# A helical minibinder against a nucleotidyl transferase domain

## The covered surface

The surface that the binder covers is assembled from helices, strands and loops, and it mixes exposed hydrophobic side chains with several acidic ones. It belongs to a polymerase nucleotidyl transferase domain-containing protein.

Target sequence: MNDYIENKKIDSLLNELVMELQKVYGTKLKDVILFGSYGRGEQDKESDIDIAVIVDMDDEELKKYEEKLNDIAGEYGYRYLKVISLIDISYNKFKKYKDVVPFYRTIENEGVTLYG

The binder has 76 residues and meets this surface with two helices and the loop between them.

Starting sequence: MSIKELEEEMEKLYAELQDLAIIKKKIKKATADLPINGNPELFKKLDKLEDILIEIKNIVRAKFQEVEEALKKAKQ

Folding the sequences together gives this model.
């Protein structure tokens, strides 16, 4: 019972986050990927929700959205009492380096695609 | 504590948890471009830092849970 309710809560949260990210980035949003303990299926109720946000922007452009992205994480996180990490990554860097950068490999190996 | 005071404390503690998540994010992004083979000592220190952040997060979360329980009781 509690796991069923928790799973529906998380599903609602993830759907709302994807919709909000689409509003922010529009057609430049390429992928939204759940990783970490939630991506591996090893999460507990206290686990952070780690989300990679793959965007067709370079690092300089991404920086312009940093405060907005952090605000989204905090707003939706407090609504659901979850700690959310929204990690924005340049699409071109991710595509080019995903086989060699350890962090990008982790996202690729563990990731569950929510959008894209 | 009153309901209002408990709500304010819960928001404060949640903001601290969010700040810790932002710190973790910044560390991950700052080191994403660094090759692990060229910087083994740095990656050892980053692992230790992440462990410390987890310890701090757990302390703050325990306090958050105490306040959350107190608030639930006060509202019964």

Every structure and binding outcome described here is computed, and none comes from measurement. Each trial makes one or more substitutions in the incumbent, the best binder so far, and is judged against it. Target residues are identified as such; all others belong to the binder.

## The end of the first helix and its neighbours

In trial 1, as far as binding the target goes, Ala32→Val with Ile36→Phe and Lys57→Tyr is predicted to be detrimental. Val32, late in the first helix, adds target Val101 and Phe103 to alanine's contact with target Tyr104, while loop residue 36 shifts from target Pro102 to Val100. On the second helix, Tyr57 reaches target Val83 but replaces a salt bridge to target Asp48 with a hydrogen bond. The lost charge pairing may outweigh the added packing, although no substitution is isolated.

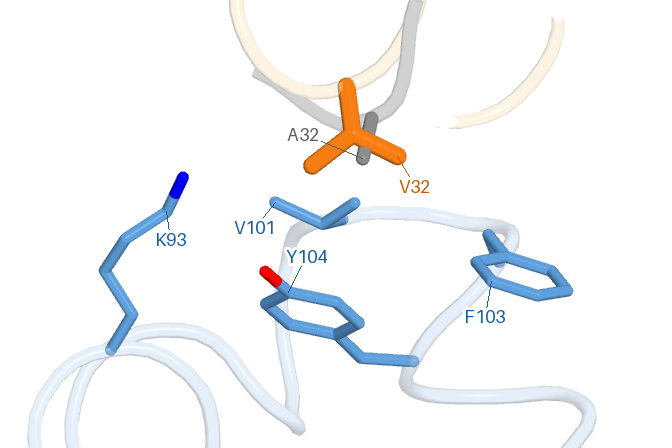
Ala32→Val near target Val101, Phe103 and Tyr104, with the old side chain gray, the new one orange and target residues blue. Here and below, any dashes link polar atoms that lie close in one sampled model; the text counts only contacts that most of the models share.

The variant of trial 2, carrying Lys24→Gln, Lys28→Leu and Ala32→Tyr, probably binds about as strongly as the incumbent in the model. Leu28 gains target Ile87 and Tyr32 gains target Phe103, each keeping its old packing. However, Gln24 gives up the salt bridge to target Asp50, and Lys25 loses its hydrogen bond to target Asn70. Hydrophobic gains and polar losses may cancel.

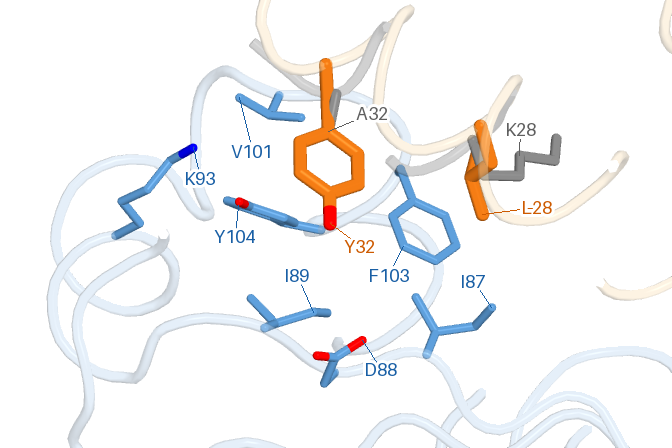
Ala32→Tyr and Lys28→Leu beside target Ile87, Phe103 and Tyr104.

When introduced alone in trial 3, Lys28→Arg has no appreciable effect on predicted binding. Arginine still rests on target Phe103 and also pairs with target Asp50, while Lys24 picks up target Asp48. Exposed salt bridges often barely repay the cost of displacing water, which may apply here. The starting design remains the incumbent.

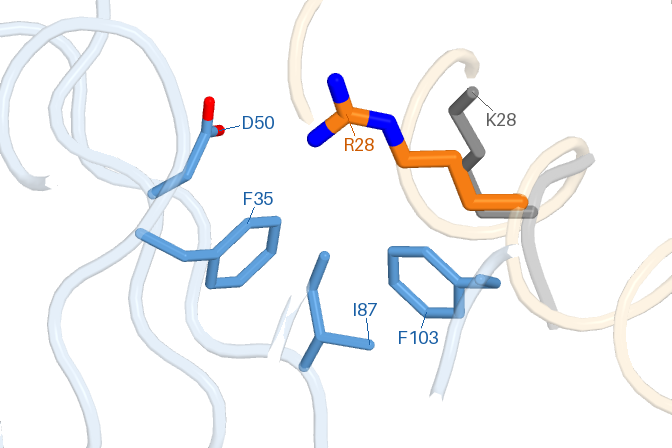
Lys28→Arg with target Asp50, Ile87 and Phe103.

## Along the target's helix and strand

From what the model says, Gln18→Met in trial 4 likely leaves binding unchanged. Glutamine, on the first helix, lies against target Gly74, and the flexible, nonpolar methionine extends this contact to target Ala73 and Val83. Broader packing alone appears insufficient at this position.

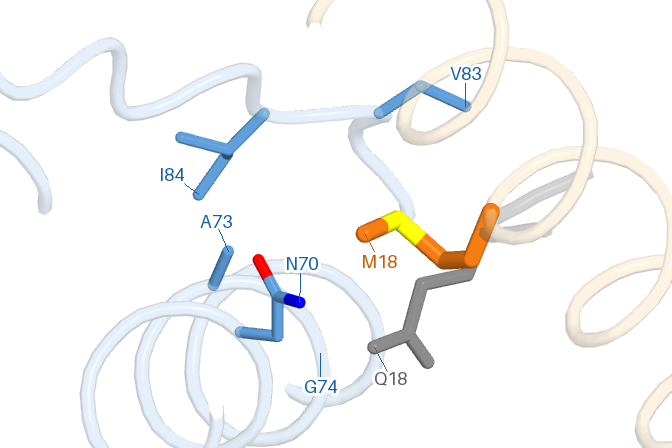
Gln18→Met facing target Ala73, Gly74 and Val83.

As a result of Ile22→Thr, Lys29→Tyr and Arg61→Lys in trial 5, a great deal of predicted affinity is lost. In the incumbent, Ile22 touches target Asn70, Lys29 engages both the backbone and the carboxylate of target Asp88, and Arg61 holds target Glu46 and Asp48. The variant cannot be placed reliably on the target, so its contacts are unknown. Removing the charge at position 29 is one plausible cause.

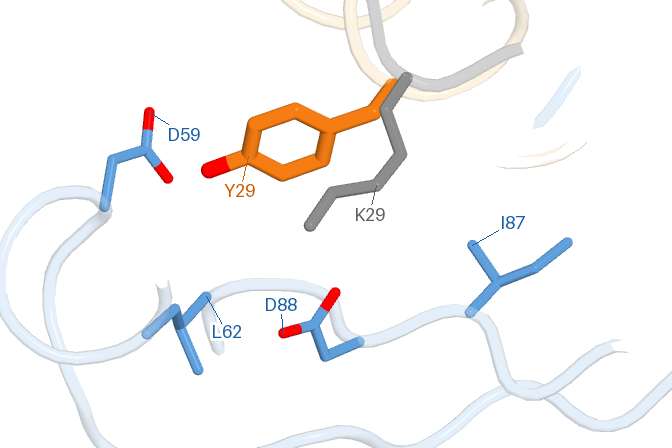
Lys29→Tyr shown with target Asp59, Ile87 and Asp88.

On the prediction for trial 6, Glu11→Met, Tyr14→Phe and Gln18→Asn together would make binding no different. Met11 keeps glutamate's contact with target Tyr78. Lacking a hydroxyl, Phe14 forfeits hydrogen bonds to the backbone of target Tyr78 and Lys82, but spreads its packing to target Leu81, Lys82 and Val83. The shorter Asn18 only grazes the target, and Gln65 loses its hydrogen bond to target Glu46, so opposing effects may be hidden.

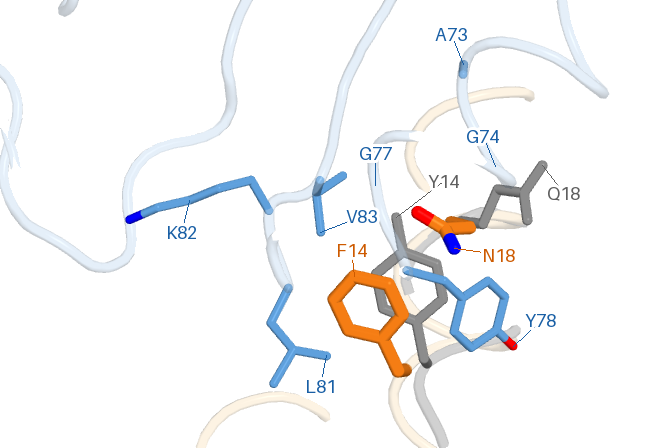
Tyr14→Phe and Gln18→Asn near target Gly74, Tyr78, Leu81 and Val83.

For binding to the target, Gln18→His in trial 7 is computed to be beneficial. Where glutamine only lies against target Gly74, histidine also covers target Ala73 and hydrogen-bonds to the backbone of target Asn70. Small residues leave this face of the target helix open to a flat, polar ring. Since methionine adds packing without benefit, the hydrogen bond or the ring's shape probably matters. His18 is carried forward.

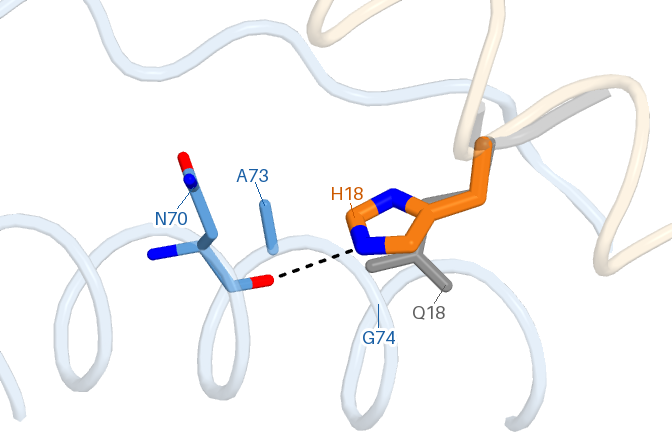
Gln18→His against target Asn70, Ala73 and Gly74.

## The second helix and the acidic loop

The Gln65→Val variant of trial 8 is expected to bind as strongly as the new incumbent. Valine keeps glutamine's packing against target Glu46 but cannot supply its hydrogen bond, which suggests that this bond contributes little.

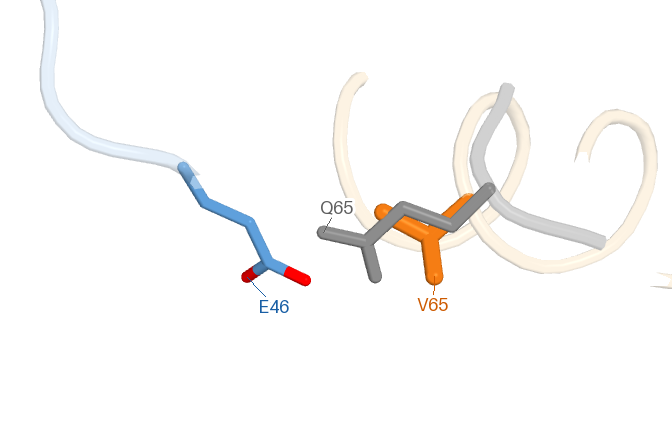
Gln65→Val beside target Glu46.

Introduced together in trial 9, Lys57→Arg and Ala62→Pro have essentially no effect on modelled binding. Arginine preserves lysine's packing and salt bridge with target Asp48. Position 62 has no lasting target contact in either form, and proline is tolerated despite its tendency to disrupt helices. Elsewhere, Tyr14 gains target Gly74 and Glu68 gains target Leu81, while Ile36 leaves target Pro102.

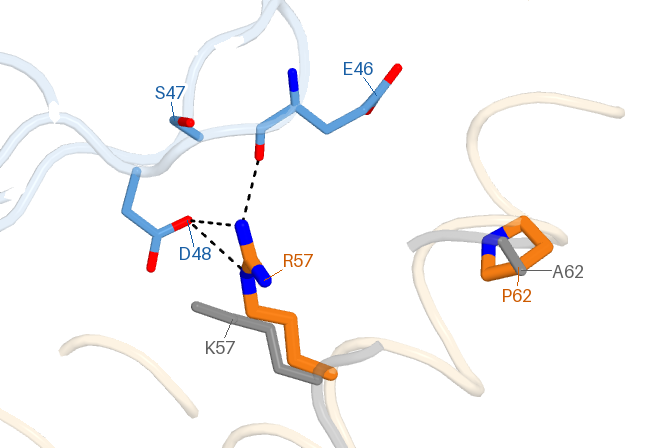
Lys57→Arg and Ala62→Pro with target Glu46, Ser47 and Asp48.

According to the model, Lys28→Arg, Lys57→Arg and Glu68→Asn in trial 10 likely make no difference to binding. Arg28 stays on target Phe103, this time without a salt bridge, and position 68 still only brushes target Leu81. Arg57 remains paired with target Asp48 but exchanges packing there for a hydrogen bond to the backbone of target Glu46. Keeping both positive charges appears to preserve the existing roles.

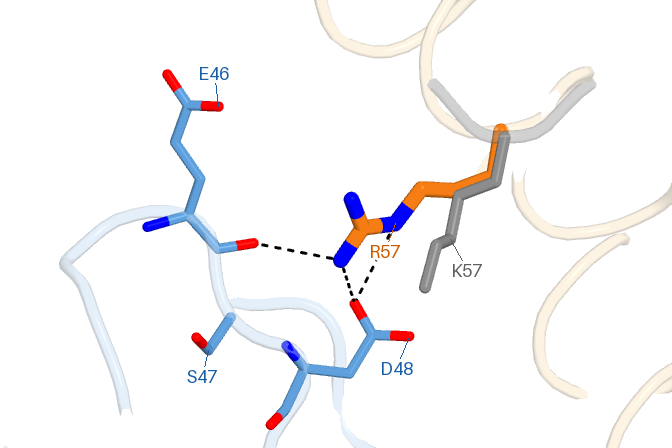
Lys57→Arg at the target loop of Glu46, Ser47 and Asp48.

With Lys29→Glu and Arg61→Gln in trial 11, computed affinity falls sharply. Glu29 loses lysine's hold on target Ile87 and Asp88 and places a negative charge near target Glu66 and Asp88. Gln61 still touches target Glu46, but without the backbone hydrogen bond or the salt bridge to target Asp48. Ala32 also parts from target Tyr104. Repulsion at position 29 is a reasonable explanation, although this trial, like trial 5, alters position 61 as well.

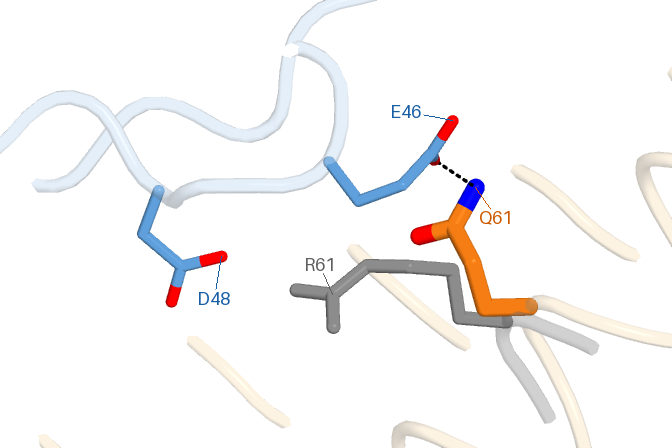
Arg61→Gln near target Glu46 and Asp48.

## The binding face of the first helix

On the prediction for trial 12, Ile22→Val, Lys25→Arg and Ala32→Thr would make binding weaker. Val22 retains contact with target Asn70. Arg25 keeps its bonds to target Leu86 and Asp88 and adds a salt bridge to target Glu66, but drops the hydrogen bond to target Asn70. Thr32 reaches target Val101 and Phe103, while Lys29 slips off target Ile87 and Ile36 off target Pro102. The larger side chains may be unsettling their neighbours.

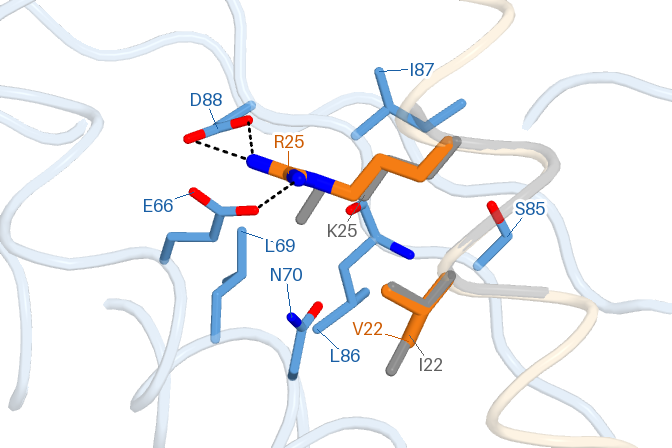
Lys25→Arg and Ile22→Val among target Glu66, Asn70, Leu86 and Asp88.

As far as binding goes, Glu11→Met with Ala32→Leu in trial 13 is predicted to be detrimental. Position 11 stays against target Tyr78 and Leu32 adds target Phe103, but Lys29 again loses target Ile87. Met11 is tolerated in trial 6, so suspicion falls on leucine. Bulk at position 32 is not always costly, however, as the neutral variant containing Tyr32 shows.

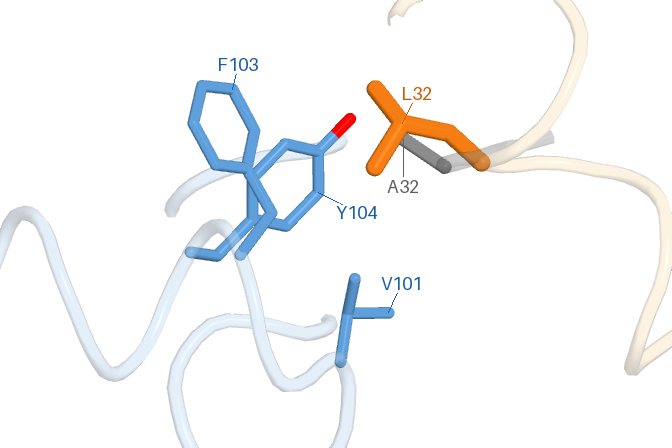
Ala32→Leu beside target Val101, Phe103 and Tyr104.

The variant of trial 14, with Met10→Arg, Tyr14→Phe and Lys57→Arg, is predicted to bind more strongly. Position 10 moves from target Tyr78 to Leu81. Phe14 trades its predecessor's backbone hydrogen bonds for added packing on target Leu81 and Val83, nonpolar partners that suit a phenyl ring. Arg57 bonds to the backbone of target Glu46 and keeps the salt bridge to target Asp48, which Arg61 relinquishes. Phe14 and Arg57 have each appeared in neutral variants, so the gain may come from Arg10 or from the combination. All three join His18 in the incumbent.

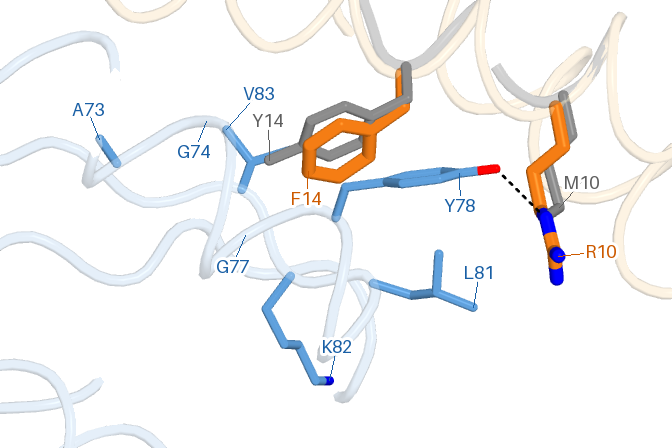
Tyr14→Phe and Met10→Arg near target Gly77, Tyr78, Leu81 and Val83.

When introduced into this binder in trial 15, Ala21→Met and Glu68→Leu leave predicted binding about the same. Methionine settles against target Val83, Ile84 and Ser85, which alanine scarcely reaches, whereas Leu68 on the second helix remains at the fringe of target Leu81. The gain may be offset as Phe14 loses target Leu81, Ala32 loses target Phe103 and Arg57 loses its hydrogen bond to target Glu46.

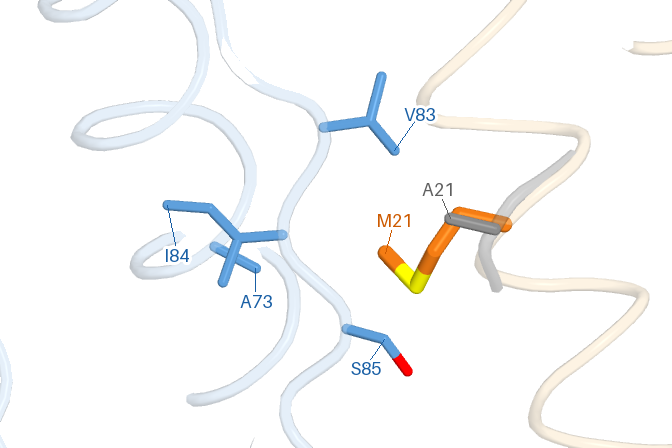
Ala21→Met over target Val83, Ile84 and Ser85.

## The connecting loop and its flanking helices

From what the model says, Pro35→Thr in trial 16 likely has no effect on binding. Unlike proline, threonine in this loop makes a steady contact, with target Val101, and Ile36 moves from target Pro102 to Tyr97. Arg61 regains target Asp48, but Lys29 and Ala32 shed some packing. Contacts seem to be redistributed without net benefit.

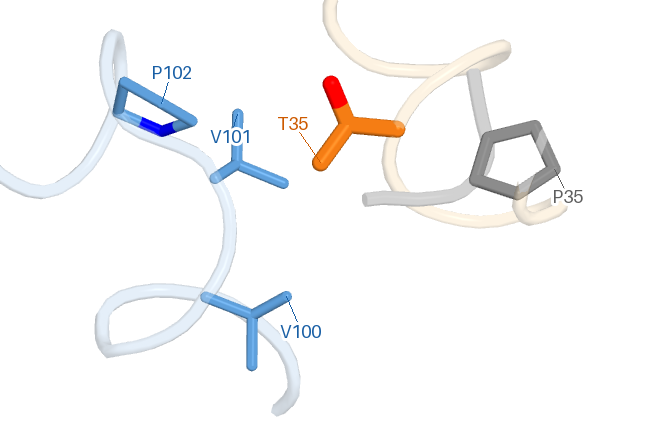
Pro35→Thr next to target Val100, Val101 and Pro102.

As a result of His18→Met, Lys24→Arg and Lys28→Arg in trial 17, predicted affinity is lost. Arg24 forms a salt bridge with target Asp48, which the incumbent's lysine hardly reaches, and Arg28 stays on target Phe103. Met18 touches target Ala73 and Val83 but gives up target Gly74 and the backbone hydrogen bond to target Asn70. Trials 4 and 7 point to the removal of histidine as the likely cause, although lost packing at Ala32 and Ile36 may contribute.

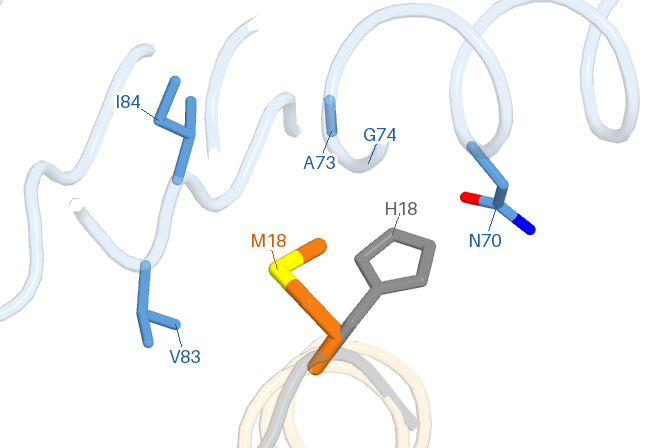
His18→Met with target Asn70, Ala73, Gly74 and Val83.

On the prediction for trial 18, Arg61→Met and Lys75→Tyr, both on the second helix, would make binding stronger. The incumbent's Arg61 only lies against target Glu46, and methionine does likewise, perhaps sparing the cost of partly burying an unpaired charge. Position 75 makes no steady target contact before or after, and Arg10 leaves target Leu81. The contacts therefore do not explain the gain or assign it to either substitution. Both are retained.

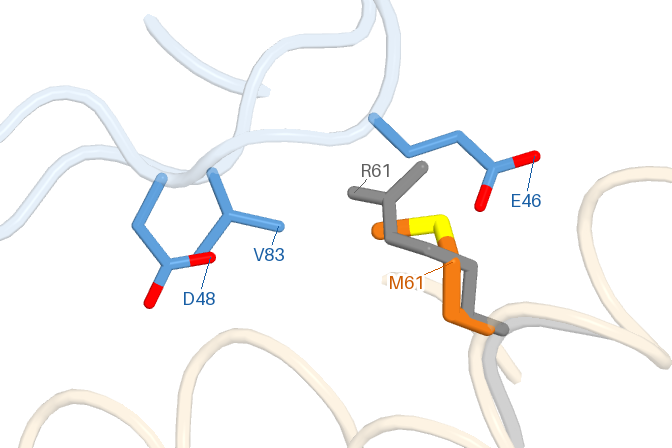
Arg61→Met near target Glu46, Asp48 and Val83.

## The interface as a whole

The best design is that of trial 18, which carries Met10→Arg, Tyr14→Phe, Gln18→His, Lys57→Arg, Arg61→Met and Lys75→Tyr. Its interface is modelled with confidence, and it is predicted to bind far better than the starting design.

Final sequence: MSIKELEEEREKLFAELHDLAIIKKKIKKATADLPINGNPELFKKLDKLEDILIEIRNIVMAKFQEVEEALKKAYQ

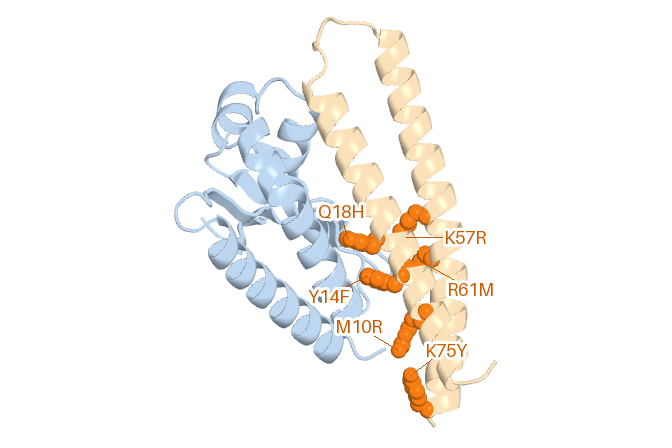
The final complex, with the target pale blue, the binder pale orange and side chains that differ from the start as orange spheres.

The predictions favor a first helix that changes character along its length. Near its start, an aromatic ring at position 14 covers the target patch from Gly77 to Val83, supported by Leu17. Histidine at position 18, the only substitution shown to help on its own, combines flat packing with a hydrogen bond to the target backbone. Further along, lysines meet the acidic surface: Lys24 pairs with target Asp48 and Asp50, Lys26 with target Glu66, and Lys25 and Lys29 with target Asp88 and the backbone of its strand. Alanine suffices at position 32, with Ile36 covering the target loop at Val100 and Pro102. On the second helix, the predictions favor a positive residue at position 57 facing target Asp48; with arginine there, position 61 can be nonpolar.

The substitutions to avoid on this evidence are chiefly replacements of Lys29, which occur in both of the largest predicted losses, though always alongside a change at position 61. Removing His18 or the charge at position 57 also accompanies weaker predicted binding, and no variant with a larger residue at position 32 improves on its incumbent. Extra packing and extra salt bridges often bring no predicted gain, so the predictions favor preserving the backbone hydrogen bonds of positions 18, 25 and 29 and the matching of charges over simply enlarging the contact surface.